Mutating a nanobody against a Lactobacillaceae CSD domain-containing protein

Target, a CSD domain-containing protein from Lactobacillaceae: MLKGKVKSFDEQKGWGFITVPHEGEIFVHYSGIEGTRRRVLQAGEDVSLVIVQGHKGPQAAHVRVIR

Starting nanobody binder, numbered sequentially along the chain: QVQLQESGGGLVMTGGSLRLSCAVSGRSIDSHAFAWFRQAPGKEREFVSGMLAGYGVTYSADSVKDRFTISRDKTKNTVYLQMNSLKPEDTAVYYCAAGKDYTSSDFDKESGLDYWGQGTQVTVSS

Computed backbone of the complex, before any changes:
Amino acid sequence: MLKGKVKSFDEQKGWGFITVPHEGEIFVHYSGIEGTRRRVLQAGEDVSLVIVQGHKGPQAAHVRVIR
Amino acid sequence: QVQLQESGGGLVMTGGSLRLSCAVSGRSIDSHAFAWFRQAPGKEREFVSGMLAGYGVTYSADSVKDRFTISRDKTKNTVYLQMNSLKPEDTAVYYCAAGKDYTSSDFDKESGLDYWGQGTQVTVSS
Repeated sequence: MLKGKVKSFDEQKGWGFITVPHEGEIFVHYSGIEGTRRRVLQAGEDVSLVIVQGHKGPQAAHVRVIR
Repeated sequence: QVQLQESGGGLVMTGGSLRLSCAVSGRSIDSHAFAWFRQAPGKEREFVSGMLAGYGVTYSADSVKDRFTISRDKTKNTVYLQMNSLKPEDTAVYYCAAGKDYTSSDFDKESGLDYWGQGTQVTVSS
């Protein structure tokens, strides 16, 4: 599990980006968010994640807000 | 430096279809977000449809989401807007625009776009 910080997330579009040290800006779709009933993130939140290599590039999975 | 050139505009009858093209030079489209905006006479420029070209994810304004589809062809380095079921209210100059990089998720706002084409006129007659 890696740690990152939410750069942006658009609730209407359902996706955003997480800044992960040494890995860059990692795409997150709402379907990769866990641990809440709402599948949304706020800019500046700290998160745990894994990076999966998708057909279209690296994507965040198992994303959880760290409290 | 990114350069954008729109084409495919013209006169079309109500109910007709057009496909607009935005040829992109200087950089791969995968490195940018893209959006189509339009401006009718006497009105402010408004968002139509956009995408993160590298990821292929899209978002469209409610007024066009059932009729217009944004797409891209990576081999031609070109972004498209397929416009179906056209109405006189769709008459406008259509602009292609690009964000600074692949993470420009705010492509539905003019402030999220750094490069603009010159526009192509679409006129829908009754």

Every structure and outcome here reflects how a predictive model sees the interface, and none comes from a laboratory measurement.

1. The first template, or best design so far, is the starting nanobody. Its CDR2 residue Tyr55 contacts target Phe17, Phe27 and Lys56, with backbone-mediated hydrogen bonds to Lys56 and Pro58. Its CDR3 residue Thr103 touches target Phe17 and Glu25 and hydrogen-bonds to Lys7. What does Y55M + T103A do? Result: The predicted effect is negative, and the template stays. Met55 keeps only target Phe27 and Lys56, and Ala103 only Phe17, although binder Leu52 gains Phe27. Losing the ring or the hydrogen bonds could explain this, but the two mutations cannot be judged separately.

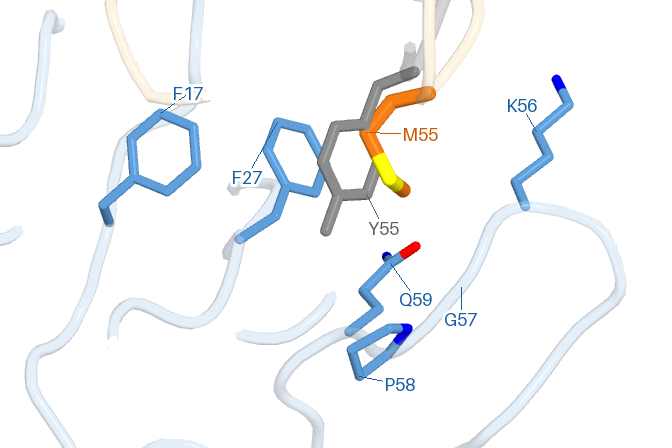
Y55M near target Phe17, Phe27, Lys56 and Pro58, with the old side chain gray, the new one orange and target residues blue. Here and below, any dashes link polar atoms that lie close in one sampled model; the description keeps to bonds found in a majority of the models.

2. Binder Tyr102, in CDR3, rests against target Phe17 and hydrogen-bonds to the backbone of Glu25. How does Y102K compare? Result: Predicted affinity is essentially unchanged, so the template is kept. Lys102 finds no lasting partner, and binder Tyr55 loses its links to target Lys56 and Pro58. These interactions may contribute less than their appearance suggests.

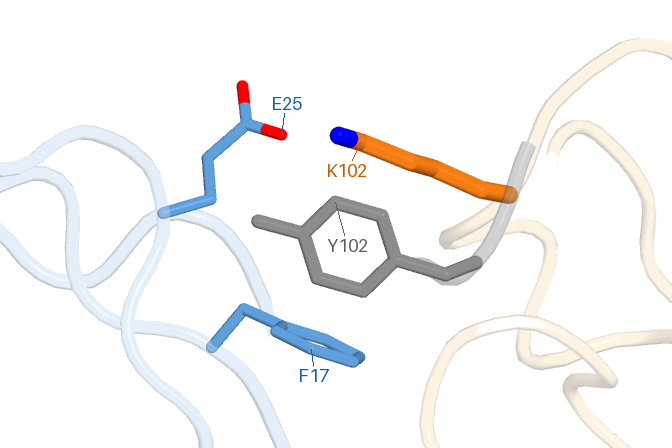
Y102K with target Phe17 and Glu25.

3. In CDR3, binder Phe107 lies against target Lys13 and Trp15. What happens with F107W? Result: Computed binding goes down sharply, and the mutation is dropped. The mutant cannot be placed reliably on the target. Tryptophan is still aromatic, but its larger double ring may not fit the space that phenylalanine occupies.

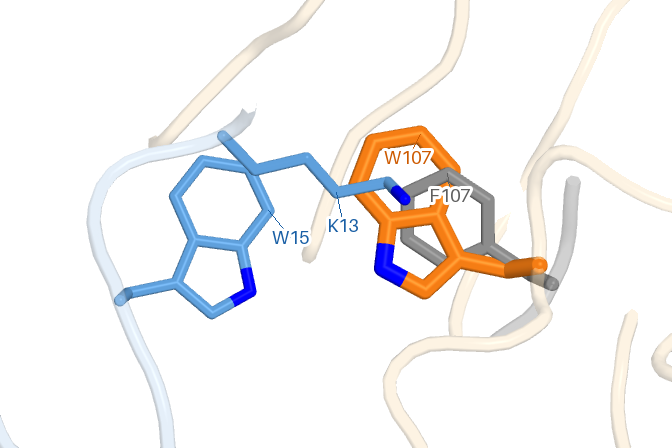
F107W with target Lys13 and Trp15.

4. Binder Asp108, also in CDR3, contacts target Lys13 and forms a salt bridge with it, while sitting near the like-charged target Asp10. How does D108E fare? Result: It comes out behind in the prediction and is set aside. Glu108 keeps the salt bridge and is no longer close to Asp10. Elsewhere, binder Leu52 gains target Phe27, but Tyr55 loses target Phe17 and Thr103 loses its hydrogen bond to target Lys7. The longer side chain may nudge the binder out of position.

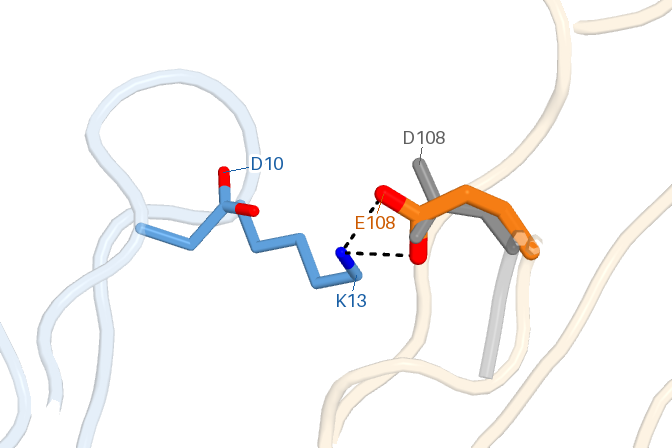
D108E with target Asp10 and Lys13.

5. D108Q puts a neutral amide in place of the binder aspartate that pairs with target Lys13 near Asp10. What follows? Result: The modelled interaction gets weaker, so Asp108 stays. No dependable binding arrangement emerges. Glutamine cannot form a salt bridge, and since glutamate also falls behind, both the charge and the short reach of aspartate probably matter.

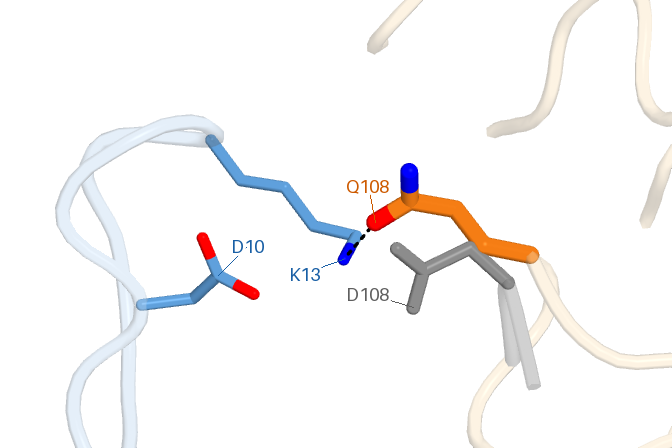
D108Q with target Asp10 and Lys13.

6. Binder Tyr55 sits against target Phe17, Phe27 and Lys56, and hydrogen-bonds with Lys56 and Pro58. What is the effect of Y55D? Result: Predicted affinity decreases greatly, and the template stands. The mutant's position on the target is uncertain. Aspartate could in principle pair with Lys56, but a small charged group is probably a poor substitute for a ring beside two phenylalanines.

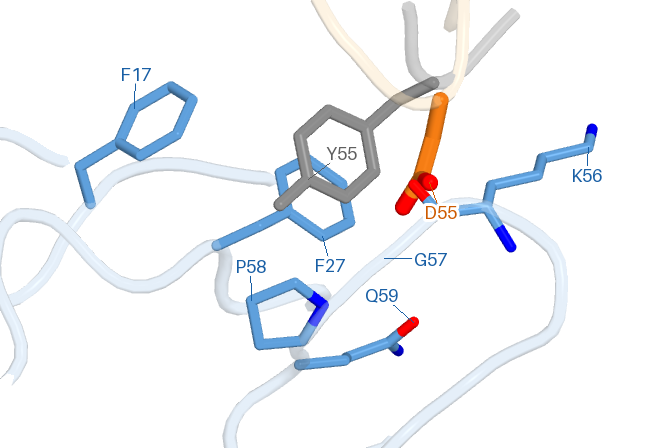
Y55D laid onto the earlier design's pose, with target Phe17, Phe27, Lys56 and Pro58.

7. Binder Tyr59, in CDR2, touches the target loop residues Gln12 and Lys13 and hydrogen-bonds to Gln12. Where does Y59T stand? Result: Behind the template in the prediction, so it is not kept. The model offers no trustworthy placement. Threonine retains a hydroxyl but is likely too short to reach the loop as tyrosine does.

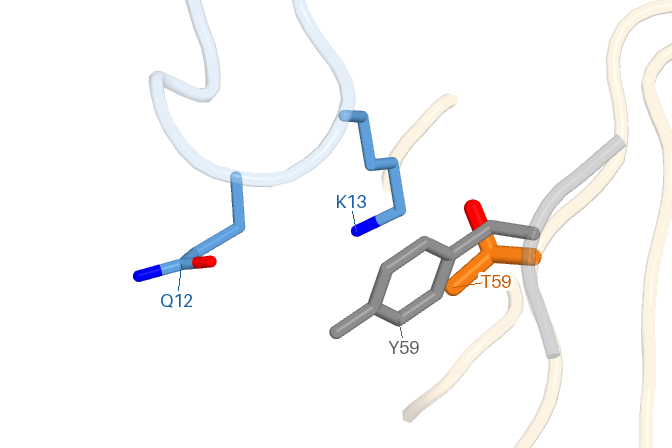
Y59T with target Gln12 and Lys13.

8. Y55F + Y59E changes both of those binder tyrosines, the one beside target Phe17, Phe27 and Lys56 and the one beside target Gln12 and Lys13. How does the pair do? Result: The predicted effect is strongly negative, and neither mutation is retained. The complex is too uncertain for contacts to be read. Position 55 loses only a hydroxyl, whereas position 59 trades its ring for a charge. The latter is the more drastic change, but neither is tested alone.

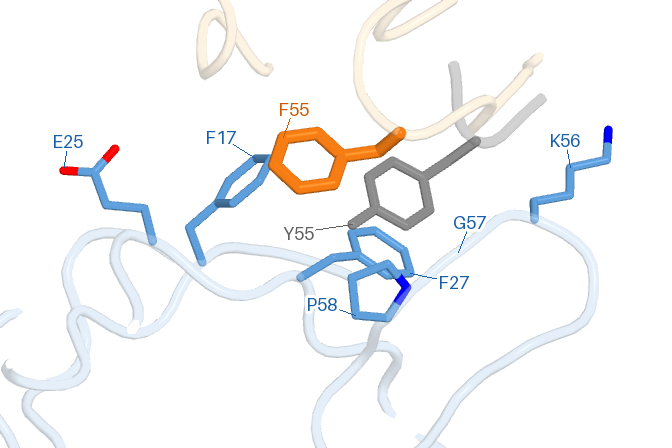
Y55F with target Phe17, Glu25, Phe27, Lys56 and Pro58.

9. Y59K places a long, positively charged side chain where binder Tyr59 meets target Gln12 and Lys13. What is the outcome? Result: Computed binding goes down, leaving the template in place. The binder shifts, and Lys59 only grazes target Lys13 and Trp15. Binder Leu52 swaps target Trp15 for Phe27, and Tyr55 loses target Phe17 and its hydrogen bond to Lys56. Binder Tyr55 and Tyr102 both pick up target Gly57. Length alone apparently cannot replace the ring, and the charge may sit badly beside Lys13.

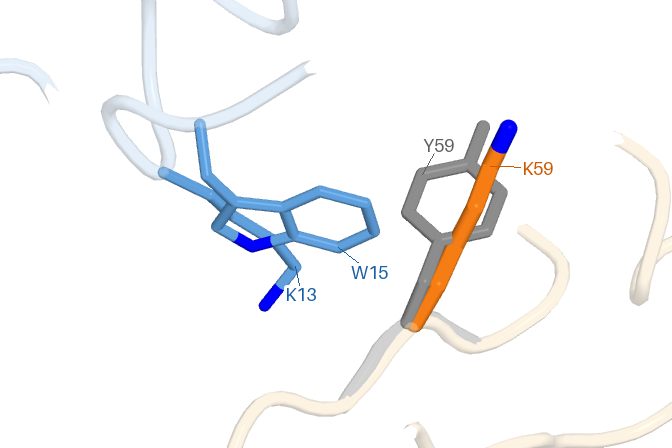
Y59K with target Lys13 and Trp15, the old binder laid onto the new pose.

10. With Y59V, a small hydrophobic residue replaces the binder tyrosine that contacts target Gln12 and Lys13. How does the prediction respond? Result: The modelled interaction gets much weaker, and Tyr59 remains. No convincing docking is found. Polar, charged and hydrophobic replacements have all fallen behind, which suggests that this loop is best met by tyrosine's broad ring, perhaps helped by its hydroxyl.

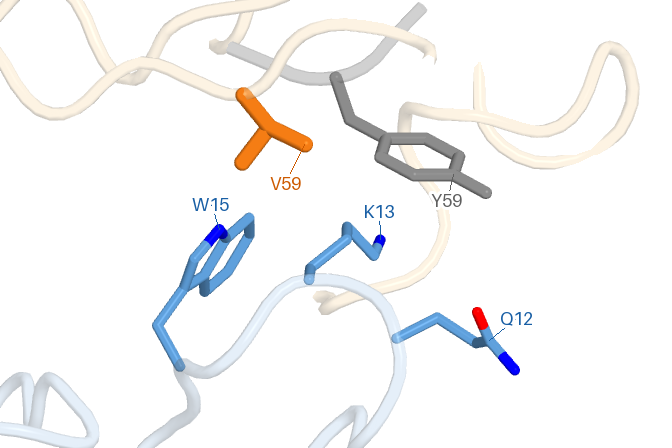
Y59V with target Gln12, Lys13 and Trp15.

11. Binder Ser105, in CDR3, contacts only target Trp15. What does S105L do? Result: Predicted affinity increases, and this mutant becomes the template. Leu105 gives up Trp15 but reaches target Ser8, Phe9, Gly16 and Phe17, and makes a backbone hydrogen bond to Lys13. Binder Leu52 also gains target Phe27. The larger nonpolar side chain probably fills space over the target's strands that serine leaves open.

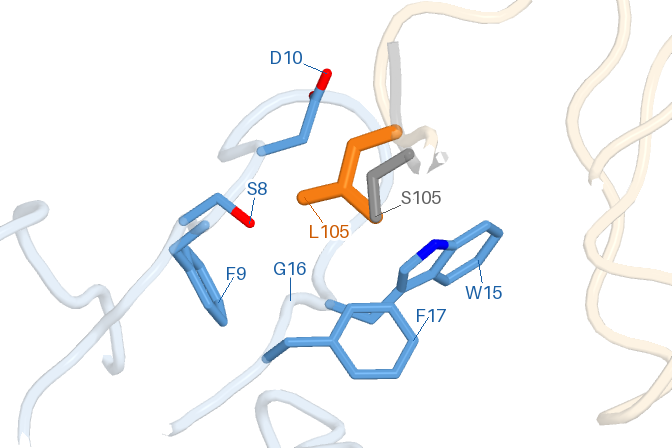
S105L with target Ser8, Phe9, Asp10, Trp15, Gly16 and Phe17.

12. Binder Thr58, in CDR2, just brushes target Trp15. What comes of T58S? Result: Computed binding holds about level, and the S105L template is unchanged. Ser58 makes the same faint contact, so threonine's methyl group seems to matter little here.

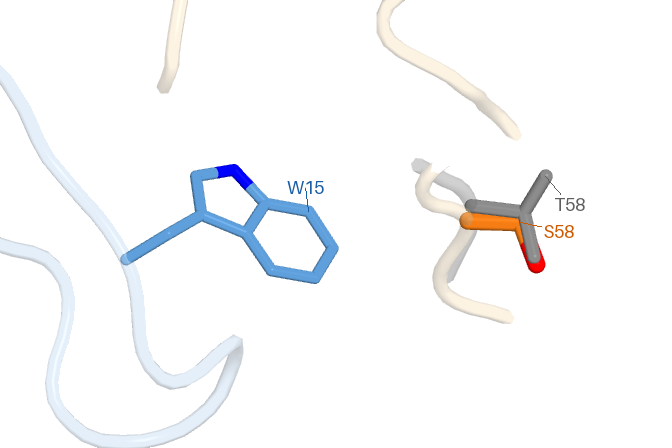
T58S with target Trp15.

13. In CDR2, binder Gly54 has only a glancing contact with target Lys56, as Thr58 does with target Trp15. How does G54R + T58S compare? Result: It comes out ahead in the prediction, and both mutations join Leu105 in the template. Both contacts stay marginal, and binder Tyr55 loses its hydrogen bond to the backbone of target Pro58. Because T58S alone makes little difference, Arg54 is the likelier source of the gain, by itself or together with Ser58. The contacts do not explain why.

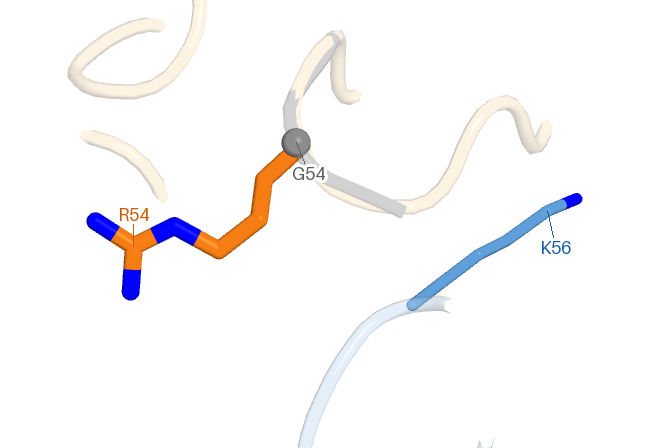
G54R with target Lys56.

14. Binder Ser104, in CDR3, has no persistent contact with the target. What is the effect of S104N? Result: The predicted effect is negative, so Ser104 is kept. Asn104 has no steady partner either, but neighboring Thr103 loses target Glu25 and its hydrogen bond to target Lys7. Binder Arg72 comes near the like-charged target Lys56, while binder Asp108 is no longer close to target Asp10. Position 104 may act indirectly, by shaping the loop.

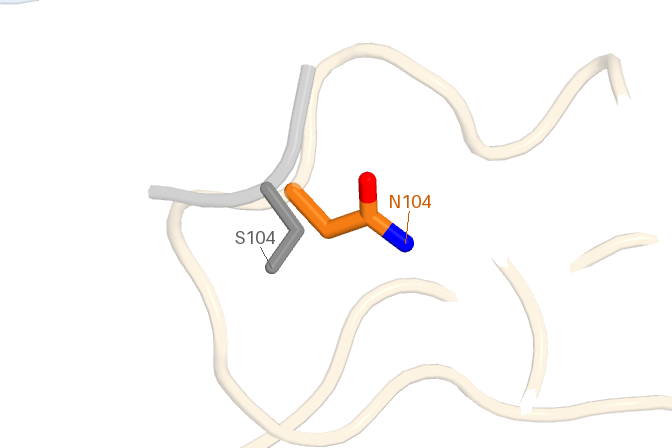
S104N, with no target residue near enough to be drawn.

15. In the current template, binder Leu105 contacts target Ser8, Phe9, Asp10, Gly16 and Phe17, with a backbone hydrogen bond to Lys13. How does its isomer fare in L105I? Result: The modelled interaction gets stronger, and the template takes on Ile105. It keeps the hydrogen bond and the other contacts, except that target Trp15 replaces Asp10. Branching closer to the backbone probably lets the same nonpolar bulk meet an aromatic ring instead of an acidic residue.

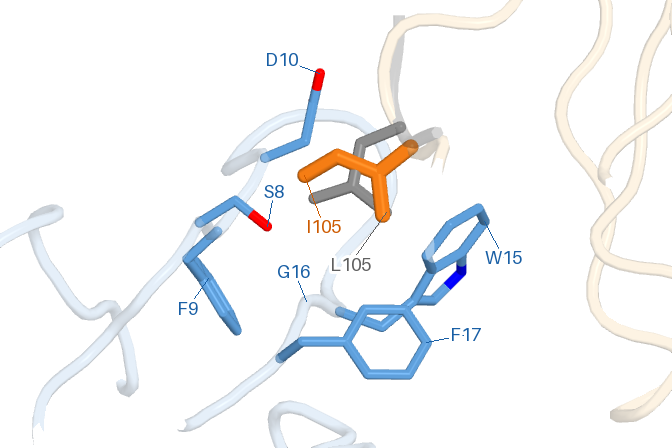
L105I with target Ser8, Phe9, Asp10, Trp15, Gly16 and Phe17.

16. Binder Phe107 still sits against target Lys13 and Trp15. What happens with F107L? Result: Predicted affinity decreases steeply, and the mutation is discarded. Leu107 keeps Lys13 but loses Trp15, although binder Tyr55 regains its hydrogen bond to the backbone of target Pro58. With tryptophan also far behind, the site seems to need a flat ring of about phenylalanine's size.

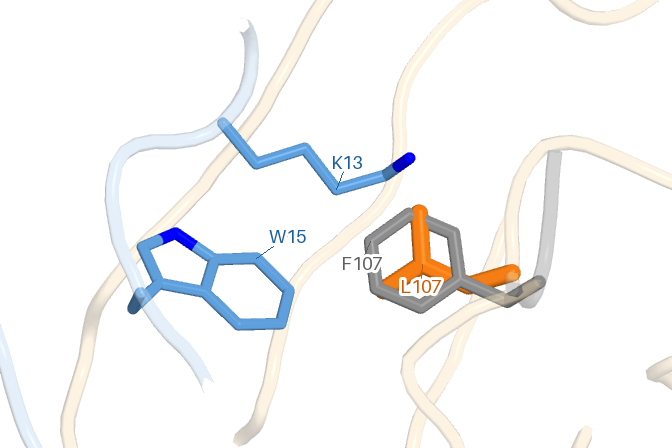
F107L with target Lys13 and Trp15.

17. Binder Tyr55 now contacts target Phe17, Phe27 and Lys56, with a backbone hydrogen bond to Lys56. What does Y55H do? Result: The predicted effect is roughly neutral, and the template keeps Tyr55. His55 holds on to both phenylalanines but loses Lys56, while binder Tyr102 gains a contact with target Glu25. A ring against Phe17 and Phe27 may be the main requirement, which would fit the poor showing of aspartate.

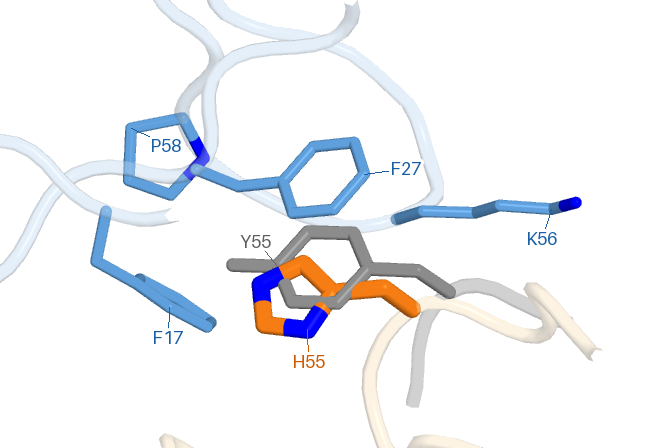
Y55H with target Phe17, Phe27, Lys56 and Pro58.

The best design overall is mutant 15, which carries G54R + T58S + S105I relative to the start. Its predicted binding is far stronger than the starting nanobody's, and its interface is modelled with confidence.

Final sequence: QVQLQESGGGLVMTGGSLRLSCAVSGRSIDSHAFAWFRQAPGKEREFVSGMLARYGVSYSADSVKDRFTISRDKTKNTVYLQMNSLKPEDTAVYYCAAGKDYTSIDFDKESGLDYWGQGTQVTVSS

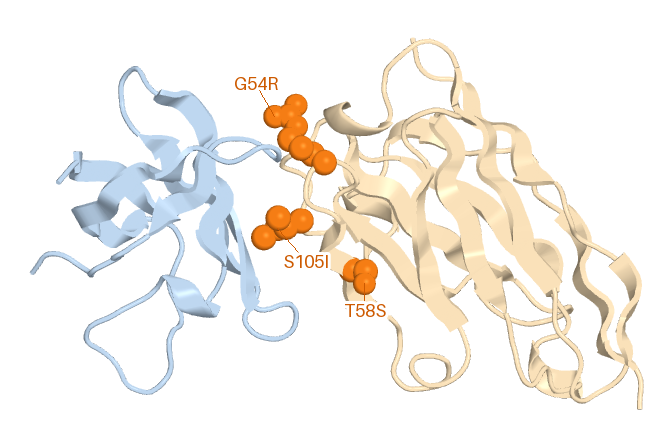
The whole final complex, with the target pale blue, the binder pale orange and the side chains that differ from the start as orange spheres.

The predictions favor a binder that covers the target's aromatic strand residues Trp15, Phe17 and Phe27 with rings and nonpolar side chains. Binder Leu52 and Val57 lie on this patch, though neither is mutated here. Position 105 does best with isoleucine, followed by leucine and then serine. Position 107 favors phenylalanine against target Lys13 and Trp15, and position 55 accepts tyrosine or histidine against target Phe17 and Phe27.

At the target loop bearing Gln12 and Lys13, the predictions favor tyrosine at binder position 59 and the short, acidic Asp108 for the salt bridge. Binder Thr103 supplies a hydrogen bond to target Lys7 that several mutants with weaker predicted binding lose, although its own contribution is never isolated. Arg54 with Ser58 is favored for reasons the contacts leave unclear, while position 102 tolerates lysine and position 58 takes serine or threonine.

The changes to avoid, by these predictions, are enlarging or removing the ring at binder position 107, removing the ring at 59, putting aspartate at 55, swapping Asp108 for a longer residue whether charged or neutral, and replacing Ser104 with asparagine.